# Fitting a nanobody to a bacterial PIN domain-containing protein

The site on this bacterial PIN domain-containing protein posed a problem of mixed chemistry. Its largely helical surface placed leucines, alanines and a tyrosine among carboxylates and histidines, so a binder had to cover nonpolar groups without leaving buried polar ones unpartnered.

Target sequence: MRILFDTNVLLDALLARAPHQHNAVRLLDAVETGRLEGCLAATTLTTLAYFLERAYGPAQTRDDLAHLLRRFEVLPVTRQTIEAALGAGWKDFEDAVLHEAARLADADSLVTRNAPDFRAATLSVYTPAELLAALA

Starting nanobody: QVQLQESGGGLVQPGGSLRLSCAASGLTDRIRFSSWYRQAPGKERELVATTSRDGTLTQYADSVKGRFTISRDNAKNTVSLQMNSLKPEDTAVYYCNLILWFSPEGLEYWGQGTQVTVSS

In silico complex, binder last:
């Protein structure tokens, strides 16, 4: 099951953002142990770099990103992705880009803690709690 | 294998203080976050405090801000929770939690818990 991770799920785990940290870490654990195939949009990595550098500095950030690259499939964000996201007409452009990156790569689903932001999605959307329950 | 040993729980009167300690062994050089959680009877486990390896990211639940202090001793691989101005509402089992990075055995580890009881 190939799941695109919303950027905030990764931030919750990597920056210990309560109360969401616990479920986010358990999902990363599922990716680490091979129970879940995690995907990231390429733009998620640049957003992560911004927040992680502010919190931990550049050296820890490079280590975190390198580890994510070893565990996650990185989905391209191309001109086609951007054109599809613009045409979708979502209010949150970043969320549309994530959705269209996942759709064009044939990911099965997305995971996000803010499912209402993805109500226009054509892929299945899980909260972290729902995805963890589905893995059990 | 990572192993956690909690200590310092007990019975204390309202307004009193306790210091919890959690010693870690195993893959301790990979610890990213150290945290304390608590679970009162009939309630879900909740985060109390968390801190990063170097202390740059430290967070507290609103209900304990200003009263509790989390700290690490990296040389001893211990995380501590200083609990001051204790209230009956702080009564719970307190759990040590570690988040590791780059661990093939898993990323999250829990202690067995230590009871804190605040009553007159």
């Amino acid at each position: 099951m190939r799941i695109l991770f919303d950027t905030n799920v990764l931030l919750d785990a990597l920056l210990a953002r309560a109360p969401h940290q616990h479920n986010a870490v358990r999902l990363l654990d599922a990716v680490e142990t091979g129970r879940l195939e995690g995907c990231l949009a390429a733009t998620t990595l640049t957003t992560l770099a911004y927040f992680l550098e502010r919190a931990y500095g550049p050296a820890q950030t490079r280590d975190d990103l390198a580890h994510l690259l070893r565990r996650f499939e990185v989905l391209p964000v191309t001109r086609q992705t951007i054109e599809a996201a613009l045409g979708a007409g979502w209010k949150d452009f970043e969320d549309a880009v994530l959705h269209e990156a996942a759709r064009l790569a044939d990911a099965d689903s997305l995971v996000t803690r803010n499912a209402p932001d993805f109500r226009a999605a054509t892929l299945s959307v899980y909260t972290p709690a729902e995805l963890l329950a589905a893995l059990a | 294998q990572v192993q956690l040993q909690e200590s310092g729980g007990g019975l204390v009167q309202p307004g009193g203080s306790l210091r919890l300690s959690c010693a870690a062994s195993g893959l301790t050089d990979r610890i990213r976050f150290s945290s304390w959680y608590r679970q009162a009877p009939g309630k879900e486990r909740e985060l109390v405090a968390t801190t990063s390896r170097d202390g740059t990211l430290t967070q507290y639940a609103d209900s304990v801000k200003g009263r509790f202090t989390i700290s690490r001793d990296n040389a001893k691989n211990t995380v501590s929770l200083q609990m001051n101005s204790l209230k009956p509402e702080d009564t719970a089992v307190y759990y040590c939690n570690l988040i590791l990075w780059f661990s093939p055995e898993g990323l999250e580890y829990w202690g067995q818990g230590t009871q804190v009881t605040v009553s007159s």

Nothing was assayed; all structures and outcomes were computed predictions. Numbering ran sequentially along each chain, with no antibody scheme. Each candidate was made from, and compared with, the best design so far, called the reference.

## 1. D29F

Binder D29, in CDR1, had no lasting contact with the target. As far as binding went, D29F was predicted to be detrimental, and it was dropped.

The phenylalanine found no partner either, while binder R32 traded packing against target Y56 for a hydrogen bond to it. The cost may have come indirectly, through the shape of the loop.

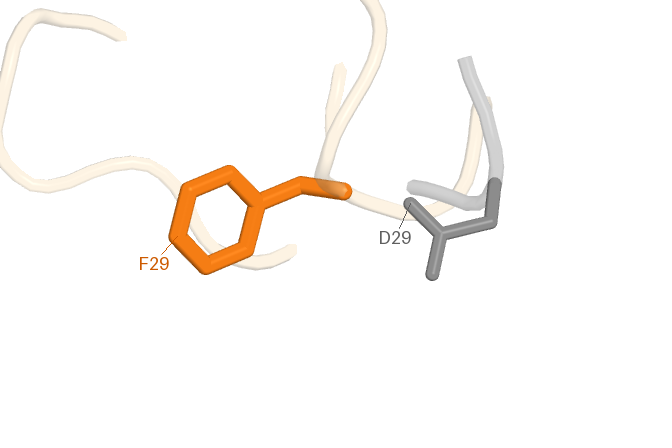
D29F, with the old binder overlaid on the new pose, the old side chain gray and the new orange; target residues, otherwise blue, were too distant to draw. Throughout, dashed lines are the polar contacts of just the one model drawn; a bond that most other predictions lack is treated as absent in the text.

## 2. S34T

Binder S34, also in CDR1, did not consistently touch the target. The short version for S34T: likely no change in predicted binding. Threonine added a methyl group but no contact, and the reference stood.

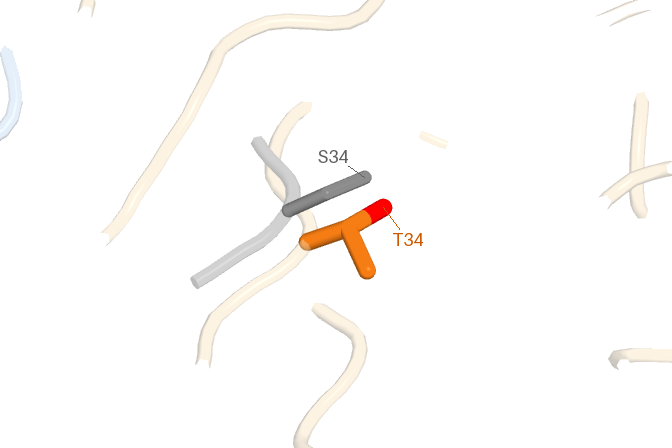
S34T, with no target residue near enough to draw.

## 3. F102S

Binder F102, in CDR3, rested against target D63 and H67. With F102S, modelled affinity was neither appreciably raised nor lowered, and the reference stayed.

Serine only grazed target E32 and H67, while the backbone of binder W101 gained a hydrogen bond to H67. Either the phenyl ring had contributed little, or the new bond offset its loss.

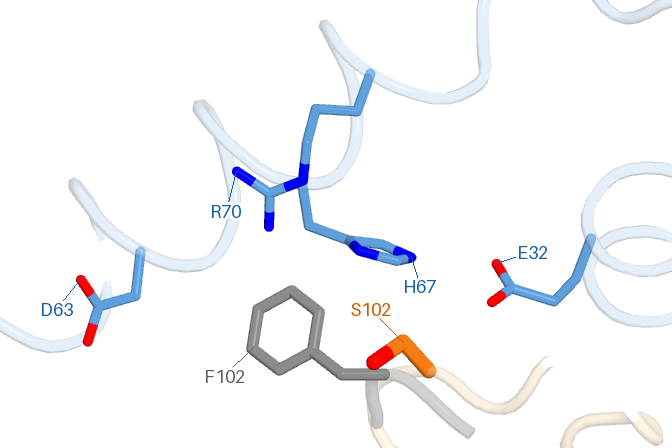
F102S beside target E32, D63, H67 and R70.

## 4. G106Y

Binder G106, in CDR3, brushed target D29. G106Y was expected to weaken the complex and was set aside.

No reliable pose emerged, so contacts could not explain the result. Glycine permits backbone angles that other residues disfavor, and the loop may have needed that freedom.

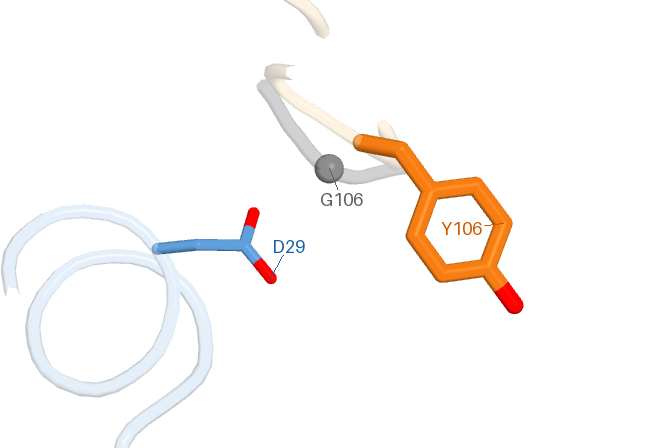
G106Y beside target D29.

## 5. I99R+L107S

In CDR3, binder I99 lay against target V25. Binder L107 covered target L28, D29 and E32, its backbone hydrogen-bonded to D29. For binding, I99R+L107S was predicted to be strongly detrimental, and neither change was kept.

The candidate could not be placed with confidence. Replacing two hydrophobic side chains with charged and polar ones plausibly undid their packing, though neither change could be blamed alone.

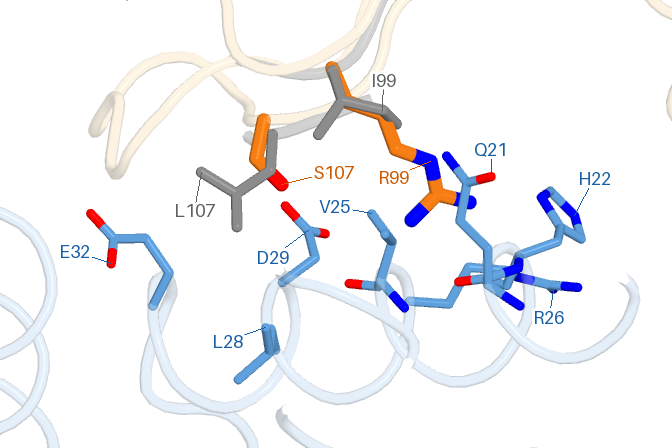
I99R+L107S overlaid on the earlier pose, with target residues including V25, L28, D29 and E32.

## 6. F33Y+F102W

Binder F33, in CDR1, contacted target L14, L15, A16 and Y56, while binder F102 met target D63 and H67. In short, the prediction for F33Y+F102W was much better binding. This became the reference.

Y33 hydrogen-bonded to the backbone of target A13 and packed against A16. W102 settled among target L14, L28, E32, H67 and L68 and hydrogen-bonded to D64. Binder W101 left target L14 for Y56 and Q60. Each new side chain combined a ring with a hydrogen-bond donor, which probably suited this mixed surface, but their contributions were not separated.

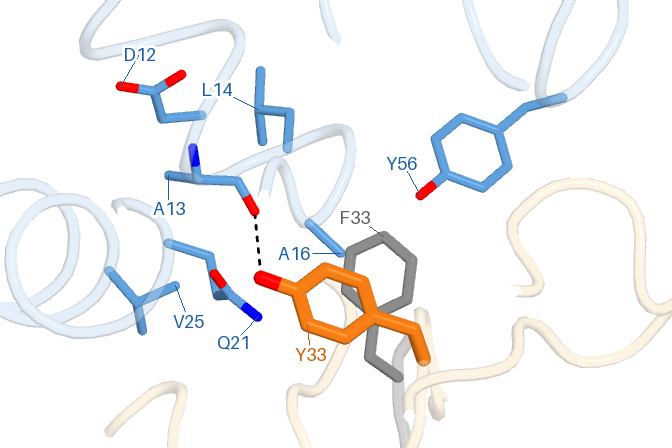
F33Y among target residues including A13, L14, A16 and Y56.

## 7. T50N

Binder T50, in CDR2, lightly touched target A16 and Q21. Relative to the reference, T50N lowered the computed affinity, so threonine stayed.

Asparagine made the same marginal contacts. Elsewhere, binder L57 lost its packing against target L15, and binder R32 gained a hydrogen bond to the target L14 backbone. Losing a β-branched residue may have unsettled CDR2.

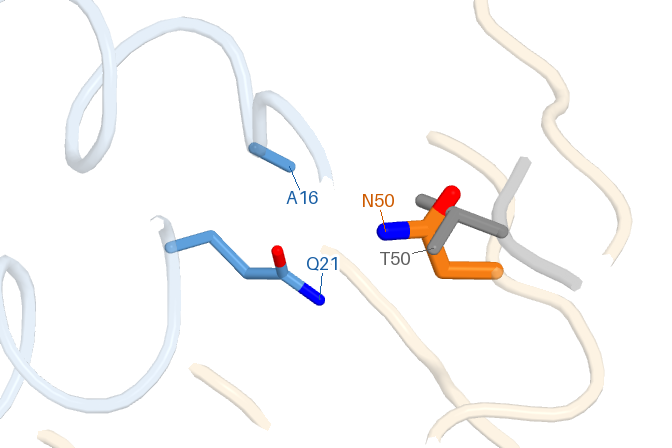
T50N beside target A16 and Q21.

## 8. L107Y

In this reference, binder L107 lay against target L28 and D29, with a backbone hydrogen bond to D29. L107Y was expected to weaken the complex and was discarded.

Tyrosine kept those contacts and added packing and a hydrogen bond with target E32. However, binder W101 moved from target Y56 and Q60 to A13 and L14, and binder E108 came away from target V25. Accommodating the larger ring may have cost more than the new bond repaid.

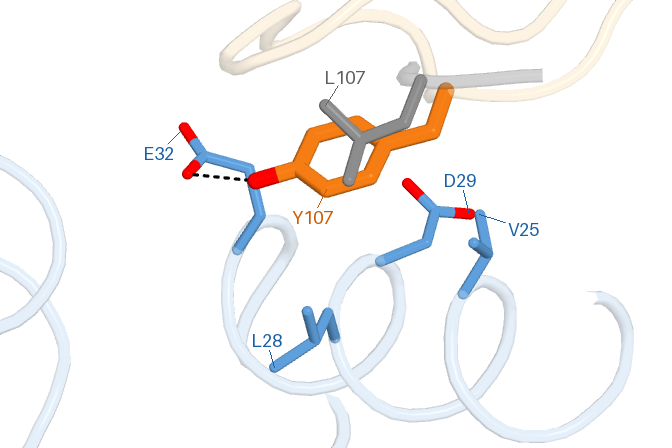
L107Y beside target V25, L28, D29 and E32.

## 9. T56K

Binder T56, in CDR2, hydrogen-bonded to the backbone of target A55. As far as predicted binding went, T56K was roughly neutral, and it was not adopted. Lysine only skimmed A55, suggesting that the original bond was worth little.

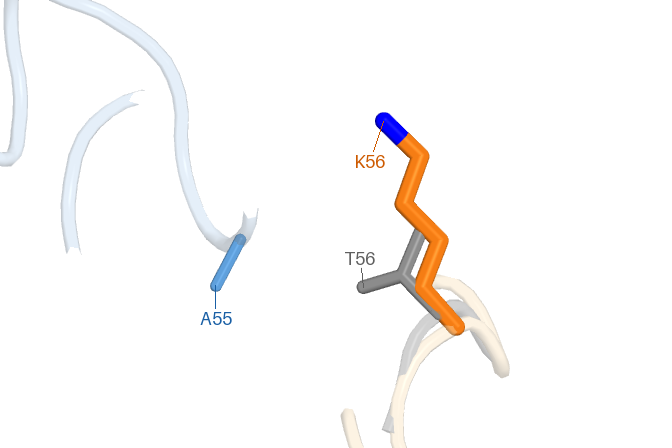
T56K beside target A55.

## 10. I99P+P104L

Binder I99 packed against target V25, while binder P104, further along CDR3, just reached target E32 and T33. The short version for I99P+P104L: much worse predicted binding. Both changes were dropped.

The pose was too uncertain to read. Adding one proline and removing another could have reshaped CDR3, quite apart from the loss of the isoleucine's packing.

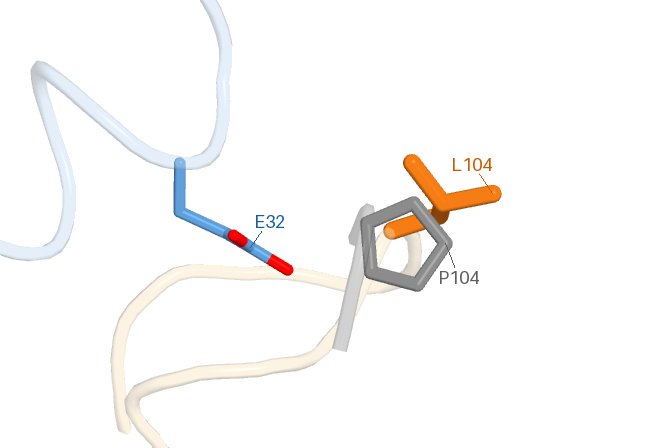
P104L overlaid on the earlier pose, beside target E32.

## 11. R32K+T56I

Binder R32, in CDR1, lay against target L14 and Y56 and formed a salt bridge with D64. Binder T56 bonded to the target A55 backbone. R32K+T56I sharply lowered the modelled affinity, and the reference held.

K32 kept the salt bridge and the Y56 contact but lost L14, and I56 had no stable partner. Binder Y33 switched its hydrogen bond from the backbone of target A13 to that of L14. Charge alone may not have replaced arginine's broad, flat guanidinium group. The neutral T56K cast some suspicion on R32K, but isoleucine could have carried its own cost.

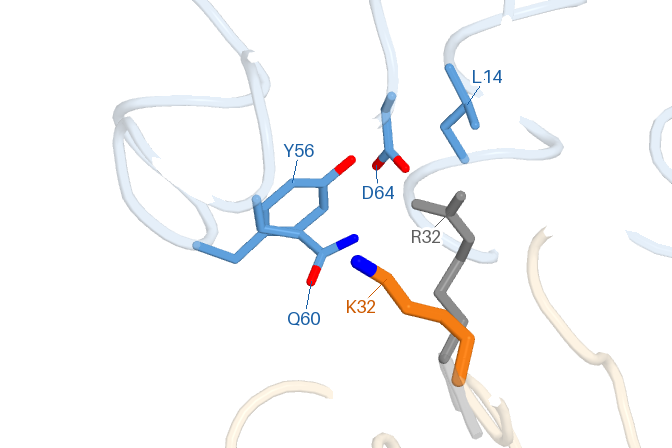
R32K beside target L14, Y56, Q60 and D64.

## 12. R30S

Binder R30, in CDR1, made no persistent target contact. R30S was expected to strengthen the complex and was carried forward.

Serine made none either, so contacts did not explain the gain. An indirect effect on loop shape or overall charge was possible.

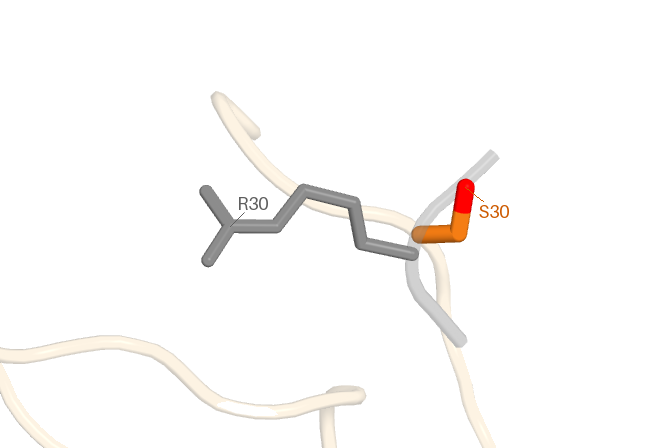
R30S, with no target residue within drawing distance.

## 13. Y33W+W102F

Binder Y33 touched target A13 and A16 and bonded to the A13 backbone. Binder W102 contacted target L14, L28, H67 and L68 and bonded to D64. For binding, Y33W+W102F was predicted to be highly detrimental, and the pair was rejected.

No dependable pose was found. Both original hydrogen-bond donors had been replaced, and tryptophan may have been too bulky at position 33, but the effects could not be disentangled.

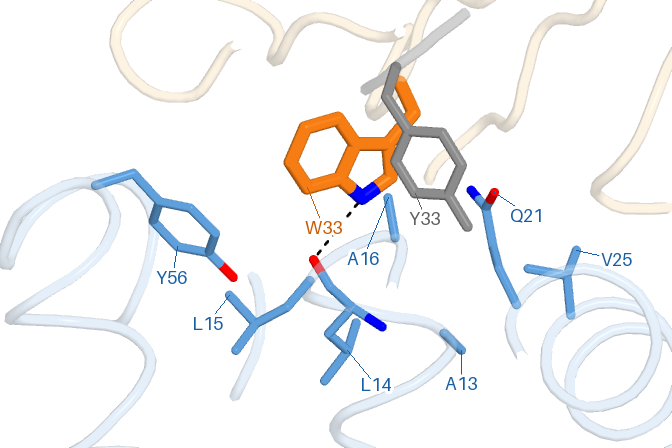
Y33W among target residues including A13, L14, A16 and Y56.

## 14. W101Q

Binder W101, in CDR3, leaned on target Y56, Q60 and D64. In brief, W101Q gave better predicted binding, and the candidate became the reference.

Glutamine made only glancing contact with target Q60, while binder W102 gained packing against target D64. Removing a bulky neighbour may have let W102 seat more closely.

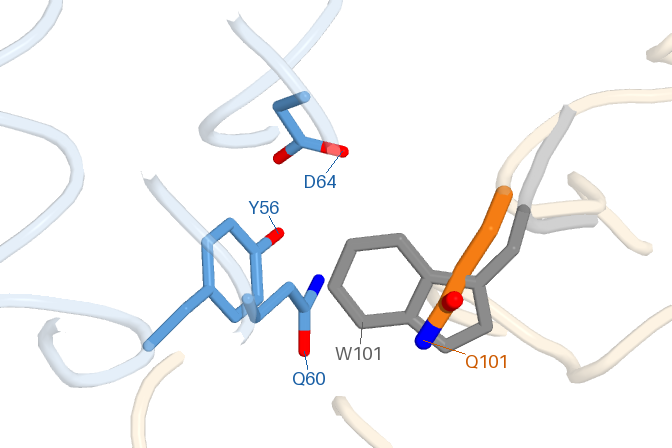
W101Q beside target Y56, Q60 and D64.

## 15. W102F+E108Q

Binder W102 contacted target L14, L28, E32, D64, H67 and L68, with a hydrogen bond to D64. Binder E108, in CDR3, bonded to target H22 and touched V25. W102F+E108Q greatly lowered the computed affinity and was not retained.

F102 preserved most of the packing but lost target E32 and the bond to D64. Q108 kept target V25 but lost the bond to H22. The backbone bond from binder S103 to target E32 also disappeared. These polar losses probably mattered, though neither change was tested alone.

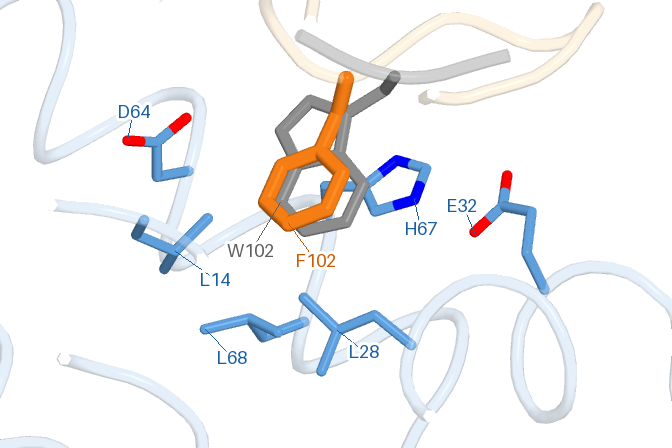
W102F among target L14, L28, E32, D64, H67 and L68.

## The final design and what the target favored

The best design carried R30S+F33Y+W101Q+F102W. It was predicted to bind far better than the start, and its interface was modelled with confidence.

Final sequence: QVQLQESGGGLVQPGGSLRLSCAASGLTDSIRYSSWYRQAPGKERELVATTSRDGTLTQYADSVKGRFTISRDNAKNTVSLQMNSLKPEDTAVYYCNLILQWSPEGLEYWGQGTQVTVSS

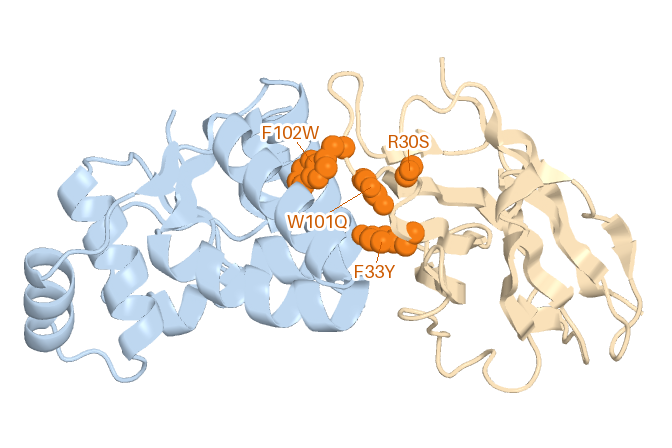
The whole final complex, with the target pale blue, the binder pale orange and side chains differing from the start as orange spheres.

The predictions favored aromatic side chains that could also donate a hydrogen bond, a benefit seen for two changes together. Tryptophan at binder position 102 covered target L14, L28 and L68 while reaching D64, and tyrosine at binder position 33 reached the target A13 backbone.

Around them, the favored binder kept arginine at 32 for target D64 and Y56, aliphatic residues at 99 and 107 for target V25 and L28, and glutamate at 108 for target H22. Most of that evidence also came from paired changes. Glutamine was preferred to tryptophan at binder position 101, and serine to arginine at 30.

The predictions argued against the aromatic replacements tried at binder positions 29, 106 and 107, asparagine at 50, relocating the CDR3 proline, and making positions 99 and 107 polar together.